Target, the Bradyrhizobium antitoxin Xre/MbcA/ParS-like toxin-binding domain-containing protein (possibly one domain of it): MTRNEYVRHSKEHALSLLKAGRAHEAVAWMMTNMRVSPSFRIPREIHAIGICAAAANDAAGVRAYIEGFV

Starting antibody Fv: VH: QVQLVQSGAEVKKPGASVKVSCKASGYTFTNSFINWVRQAPGQGLEWMGWIYPGRGYTNYAQKVQGRVTMTADTSTSTAYMDLRSLRSDDTAVYYCARRYVDWGPYSSSYMDVWGQGTTVTVSS VL: DIVMTQTPLSLSVTPGQPASISCKSSQSLEDDDGNTYLYWYLQKPGQPPQLLIYEVSNRASGVPDRFSGSGSGTDFTLKISRVEAEDVGIYYCMQQSLLTVTFGQGTKVEIK

The site centers on the target's helical stretch from Arg44 to Ala53. Heavy-chain CDRs cover its hydrophobic Ile46 and Ile49 and form salt bridges with target Glu45 and Asp58. The light chain lies against target Arg44, Ala48 and Ile51 and offers acidic side chains to target Arg35 and Arg41. Numbering is sequential along each chain.

All structures and outcomes here, whether gains, losses or ties, are computed rather than measured. Each step makes one or more substitutions in the parent, the best design so far.

Step 1 makes heavy-chain S109N in CDR-H3, and the variant is predicted to be about as good a binder as the parent. Asparagine keeps serine's contacts with target Pro43 and Glu45 but loses the hydrogen bond to Glu45, which suggests that this bond is dispensable. The parent stays.

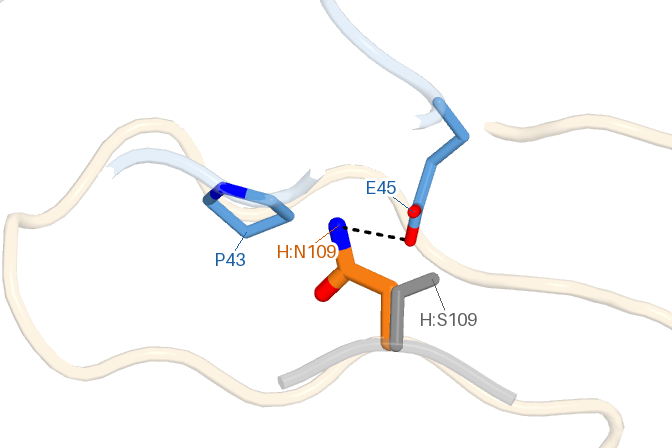
Heavy-chain S109N, with the old side chain in gray, the new one in orange, and target Pro43 and Glu45 in blue. Each close-up shows one of several predicted models, with close polar atoms joined by dashes; some don't hold up in repeat predictions, and the text doesn't count them.

For step 2, heavy-chain S107V in CDR-H3, computed binding is steady. The serine rests against target Pro43 and hydrogen-bonds through its backbone to target Arg41, whereas valine only grazes both. Those bonds seem to add little, and valine is not adopted.

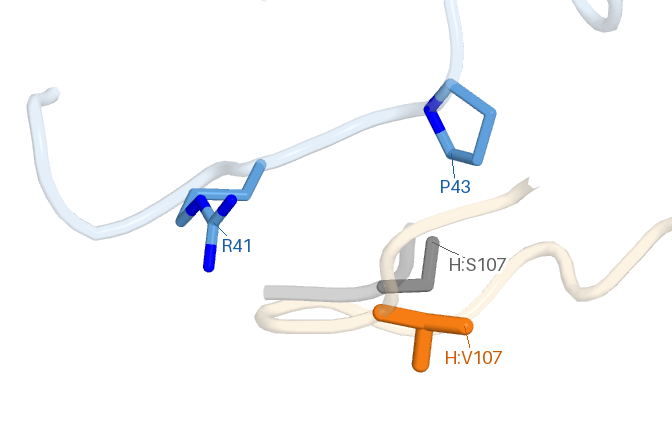
Heavy-chain S107V beside target Arg41 and Pro43.

Step 3 pairs heavy-chain Y52F in CDR-H2 with light-chain L98R in CDR-L3, and predicted binding trails the parent's. Phenylalanine preserves tyrosine's contact with target Ile49. Arginine, however, gives up leucine's fit against target Arg44, His47, Ala48 and Ile51, and merely brushes Arg44. A positive charge may suit this partly nonpolar, partly basic patch poorly, but neither substitution is tested alone. Both are dropped.

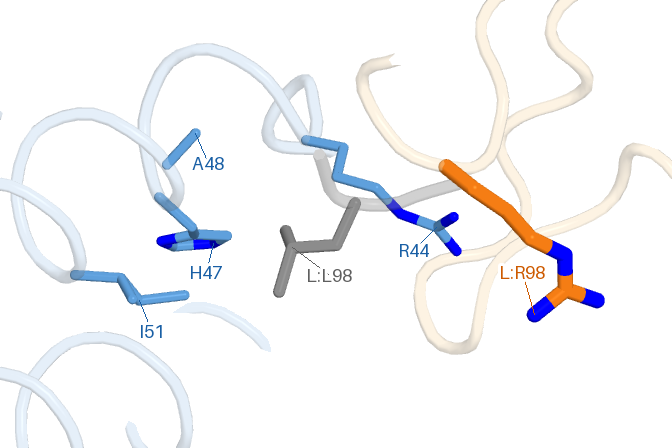
Light-chain L98R with target Arg44, His47, Ala48 and Ile51.

The substitution in step 4 is light-chain E55Q in CDR-L2, and the binding prediction is essentially unchanged. Removing the charge breaks the salt bridge to target Arg41, while light-chain Gln96 gains a backbone hydrogen bond to target Arg44. The bridge may be minor, or its loss may be offset. Glutamate stays.

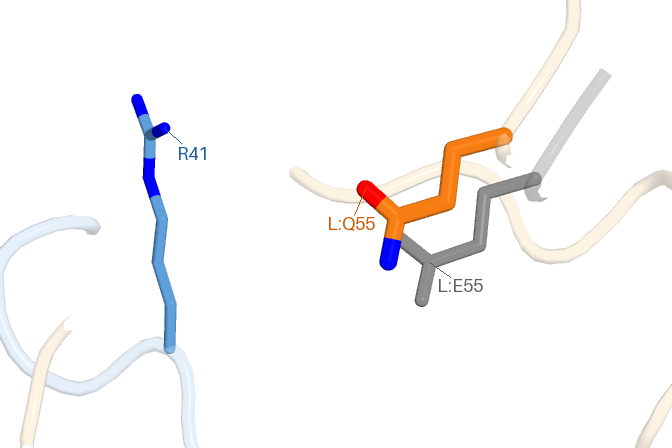
Light-chain E55Q near target Arg41.

In step 5, heavy-chain P105E in CDR-H3 together with light-chain V101Y in CDR-L3 is predicted to favor binding. Neither new side chain makes a consistent target contact at this stage, and proline's contact with target Arg3 disappears. The main change is next door: heavy-chain Tyr106 leaves target Ser39 and Arg41, settles against target Ile42 and Val70, and hydrogen-bonds to the Val70 backbone. This more hydrophobic seat may explain the gain, though neither substitution can be credited separately. Both are carried forward.

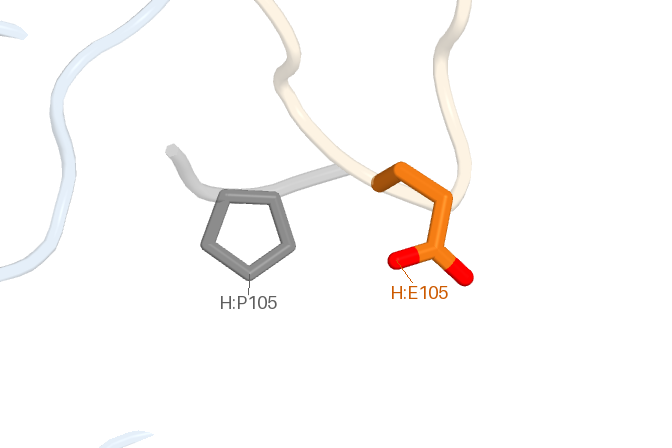
Heavy-chain P105E, with the old binder laid onto the new pose and no target residue close enough to draw.

Step 6 is heavy-chain Y52V, which according to the prediction binds worse than the parent. Valine still reaches target Ile49, but heavy-chain Val101 loses target Ile46, and heavy-chain Trp103 loses target Tyr65 and Gly68. The aromatic ring may help hold CDR-H3 in place, and tyrosine is retained.

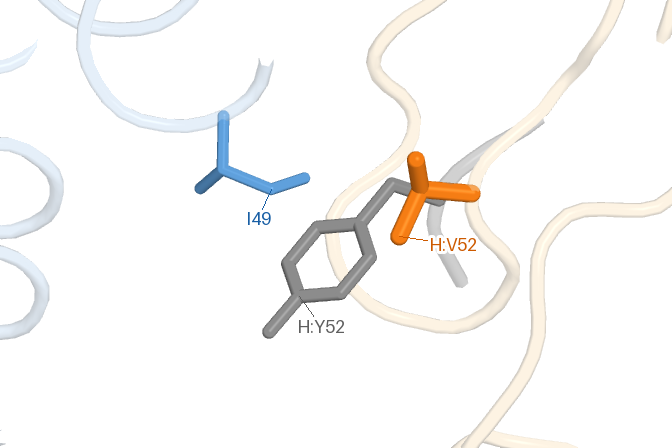
Heavy-chain Y52V beside target Ile49.

Step 7, heavy-chain W103L in CDR-H3, gives a worse predicted binder than the parent. Tryptophan spans target Ile46, Tyr65, Gly68 and Phe69, while leucine reaches only Ile46. Heavy-chain Tyr106 also lets go of target Val70. Hydrophobicity alone apparently cannot replace the broad indole ring, so the parent stays.

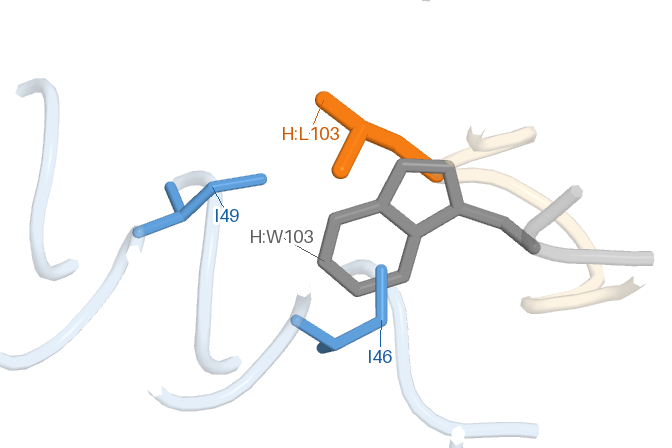
Heavy-chain W103L with target Ile46 and Ile49, the old binder laid onto the new pose.

For step 8, heavy-chain R55P in CDR-H2, modelled binding is lower. Arginine forms a salt bridge with target Asp58 and lies against target Gly61, whereas proline scarcely reaches Asp58. The lost charge and reach are likely causes, although proline also constrains the backbone. Arginine is kept.

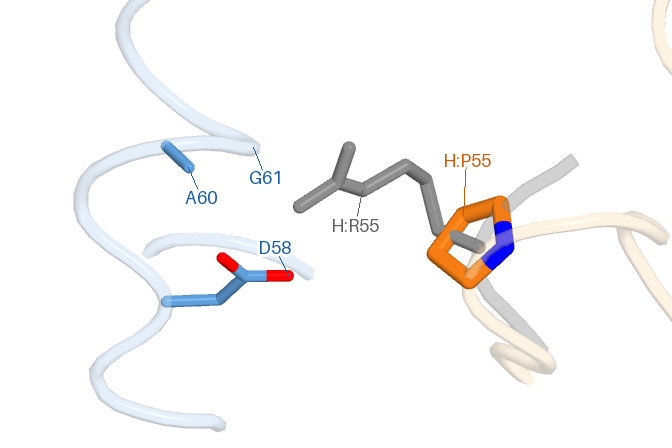
Heavy-chain R55P with target Asp58, Ala60 and Gly61.

Step 9 introduces heavy-chain Y57D in CDR-H2, and predicted binding resembles the parent's. Tyrosine covers target Cys52 and Ala53 and hydrogen-bonds to target Asp58. The variant docks differently, with aspartate against target Ile46, so the tie does not show that aspartate can do tyrosine's job. It is not adopted.

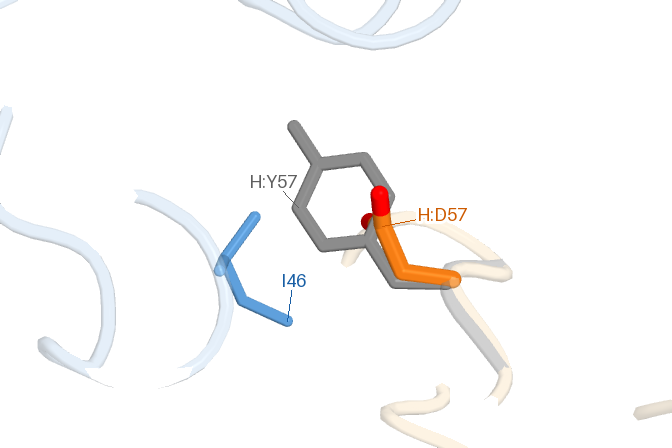
Heavy-chain Y57D with target Ile46, the old binder laid onto the new pose.

The substitution in step 10 is heavy-chain W103A, and computed binding weakens. Alanine leaves only glancing contacts with target Ile46, Gly68 and Phe69, and heavy-chain Tyr106 again loses target Val70. As with leucine, this suggests that the large ring both covers the patch and supports the rest of its loop. Tryptophan stays.

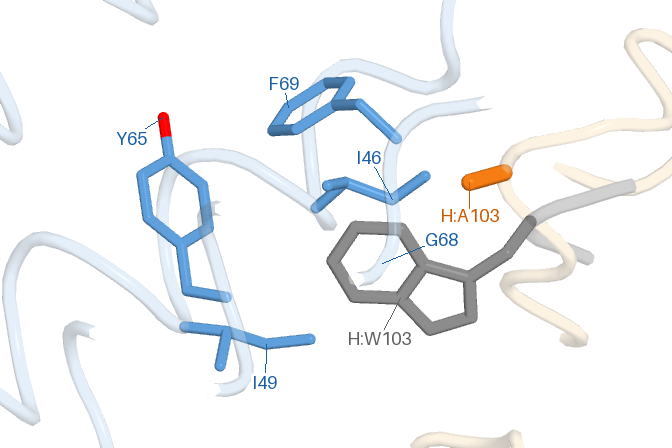
Heavy-chain W103A with target Ile46, Ile49, Tyr65, Gly68 and Phe69.

In step 11, heavy-chain Y57V is predicted to strongly disfavor binding. The variant cannot be placed reliably on the target, so its contacts are unknown. Valine lacks both the ring that covers target Cys52 and Ala53 and a polar group for target Asp58. Since aspartate ties in another pose, losing the ring is probably not the whole explanation. The parent stays.

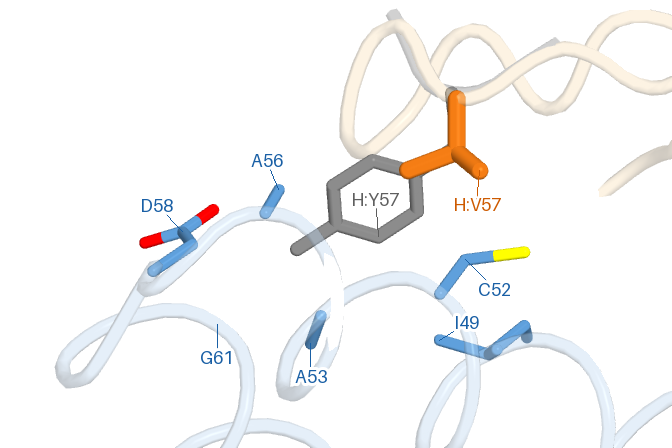
Heavy-chain Y57V laid onto the earlier design's pose, with target residues including Cys52, Ala53 and Asp58.

Step 12 is heavy-chain S107R, which according to the prediction binds better than the parent. Both the parent's serine and the new arginine only skim target Pro43, and light-chain Gln96 loses a hydrogen bond to target Glu45. The contacts do not explain the gain. The substitution is carried forward.

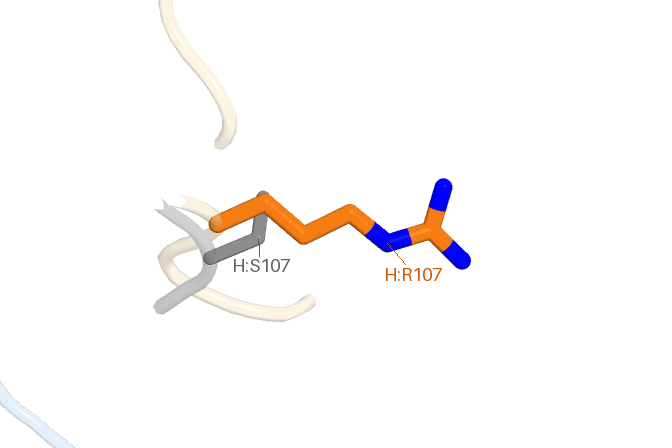
Heavy-chain S107R, with no target residue close enough to draw.

Step 13, light-chain S97I in CDR-L3, gives a far worse predicted binder than the parent. Serine's faint contact with target Arg44 disappears, and neighboring light-chain Gln96 loses both its packing and its backbone hydrogen bond there. Heavy-chain Tyr106 also loses target Ile46. A bulky, branched side chain may distort CDR-L3, and serine is kept.

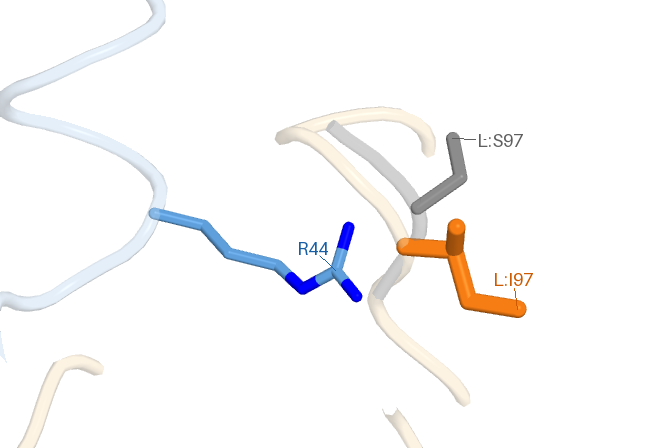
Light-chain S97I near target Arg44.

For step 14, heavy-chain R99N in CDR-H3, computed binding is higher. A hydrogen bond replaces the salt bridge to target Glu45. Among the nearby shifts, heavy-chain Val101 trades target Ile49 for Glu45, and heavy-chain Tyr106 trades target Pro43 for Phe69. A compact polar partner may satisfy the carboxylate while leaving the loop room to settle. This variant becomes the parent.

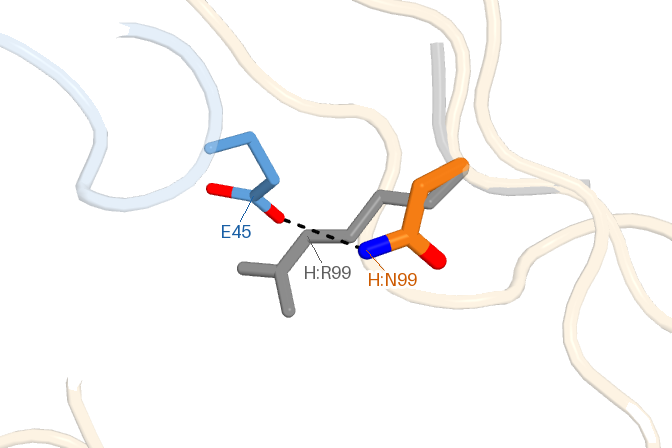
Heavy-chain R99N beside target Glu45.

Step 15 combines heavy-chain W103Y with light-chain S97I, and predicted binding falls behind the parent's. Tyrosine keeps tryptophan's contacts with target Ile46, Gly68 and Phe69, and exchanges packing against target Tyr65 for a hydrogen bond to its backbone. Isoleucine, like serine, hardly meets target Arg44, but light-chain Leu98 loses target Arg44 and Ile51. Step 13 makes isoleucine a suspect, without clearing tyrosine. Neither is kept.

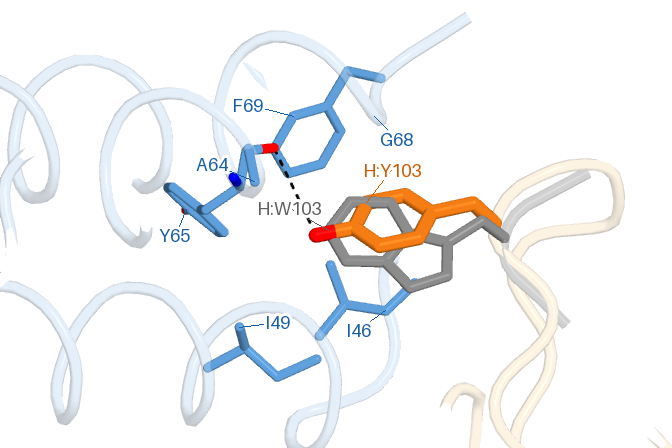
Heavy-chain W103Y with target residues including Ile46, Tyr65, Gly68 and Phe69.

The substitution in step 16 is light-chain A60F in CDR-L2, and the binding prediction is about the same. Neither side chain has a lasting contact with the target, so the added ring probably has nothing to cover. Elsewhere, the salt bridge from light-chain Glu55 to target Arg41 is again lost without an evident net cost. The parent stays.

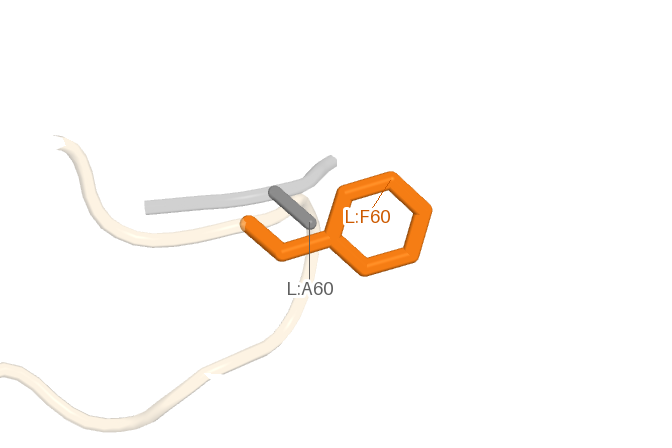
Light-chain A60F, with no target residue close enough to draw.

In step 17, light-chain S97Y is predicted to disfavor binding. Tyrosine engages target Arg44 more closely than serine does, adding packing and a hydrogen bond from its own backbone. However, light-chain Gln96 loses its bond to Arg44, and light-chain Leu98 loses target Arg44 and Ile51. As with isoleucine, the extra bulk seems to come at the neighbors' expense. Serine stays.

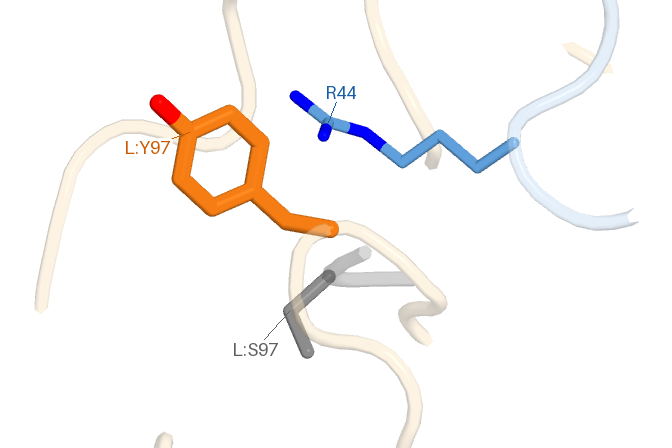
Light-chain S97Y beside target Arg44.

Step 18 pairs heavy-chain W103Y with heavy-chain R107S, and the variant is predicted to bind worse than the parent. Tyrosine covers the same target residues as tryptophan and hydrogen-bonds to the backbone of target Tyr65, while serine contacts target Pro43 more fully than arginine does. Meanwhile, heavy-chain Val101 loses target Glu45, and heavy-chain Tyr106 loses target Ile42. Because the pair also reverses step 12, the decline cannot be assigned to tyrosine alone. Both are dropped.

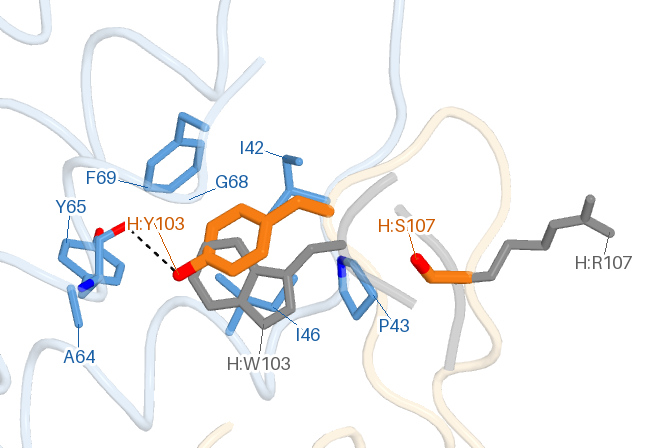
Heavy-chain W103Y and R107S with target residues including Ile42, Pro43, Ile46, Tyr65 and Phe69.

The best design overall comes from step 14. It carries heavy-chain R99N, P105E and S107R and light-chain V101Y, and is predicted to bind far better than the starting Fv, with a confidently modelled interface.

Final sequence: VH: QVQLVQSGAEVKKPGASVKVSCKASGYTFTNSFINWVRQAPGQGLEWMGWIYPGRGYTNYAQKVQGRVTMTADTSTSTAYMDLRSLRSDDTAVYYCARNYVDWGEYRSSYMDVWGQGTTVTVSS VL: DIVMTQTPLSLSVTPGQPASISCKSSQSLEDDDGNTYLYWYLQKPGQPPQLLIYEVSNRASGVPDRFSGSGSGTDFTLKISRVEAEDVGIYYCMQQSLLTYTFGQGTKVEIK

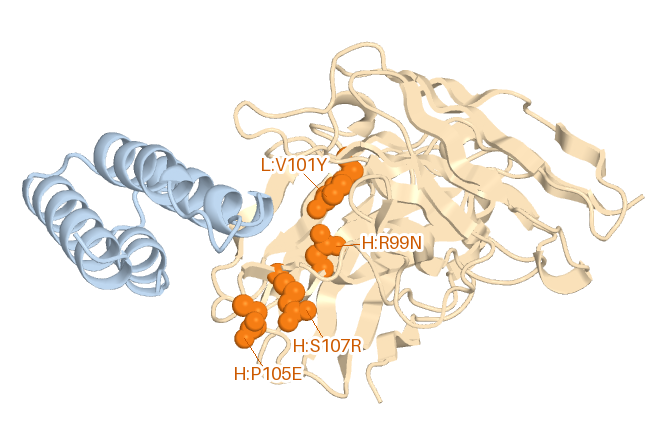
The whole final complex, with the target in pale blue, the binder in pale orange, and side chains that differ from the start as orange spheres.

Against this target, the predictions favor large aromatic side chains in CDR-H3. Heavy-chain Trp103 covers target Ile46, Tyr65, Gly68 and Phe69, while heavy-chain Tyr106 sits among target Phe40, Ile42, Ile46, Phe69 and Val70. In CDR-H2, they favor heavy-chain Tyr52 over target Ile49, Arg55 as a positive partner for target Asp58 and, in this pose, Tyr57 across target Cys52 and Ala53.

Around target Glu45, the favored design uses neutral hydrogen-bond donors: heavy-chain Asn99 and Ser108, and light-chain Gln96 and Tyr101. Near target Arg44 and Ile51, it keeps a small light-chain Ser97 and a nonpolar Leu98. Light-chain Asp33 and Glu55 pair with target Arg35 and Arg41, though the latter bridge appears dispensable. Heavy-chain Arg107 is favored for unclear reasons, and heavy-chain Glu105 and light-chain Tyr101 are supported only as a pair.

The predictions argue against smaller aliphatic residues at heavy-chain 103, valine at heavy-chain 52 or 57, proline at heavy-chain 55, and bulk at light-chain 97, where even a new direct contact can cost more than it adds.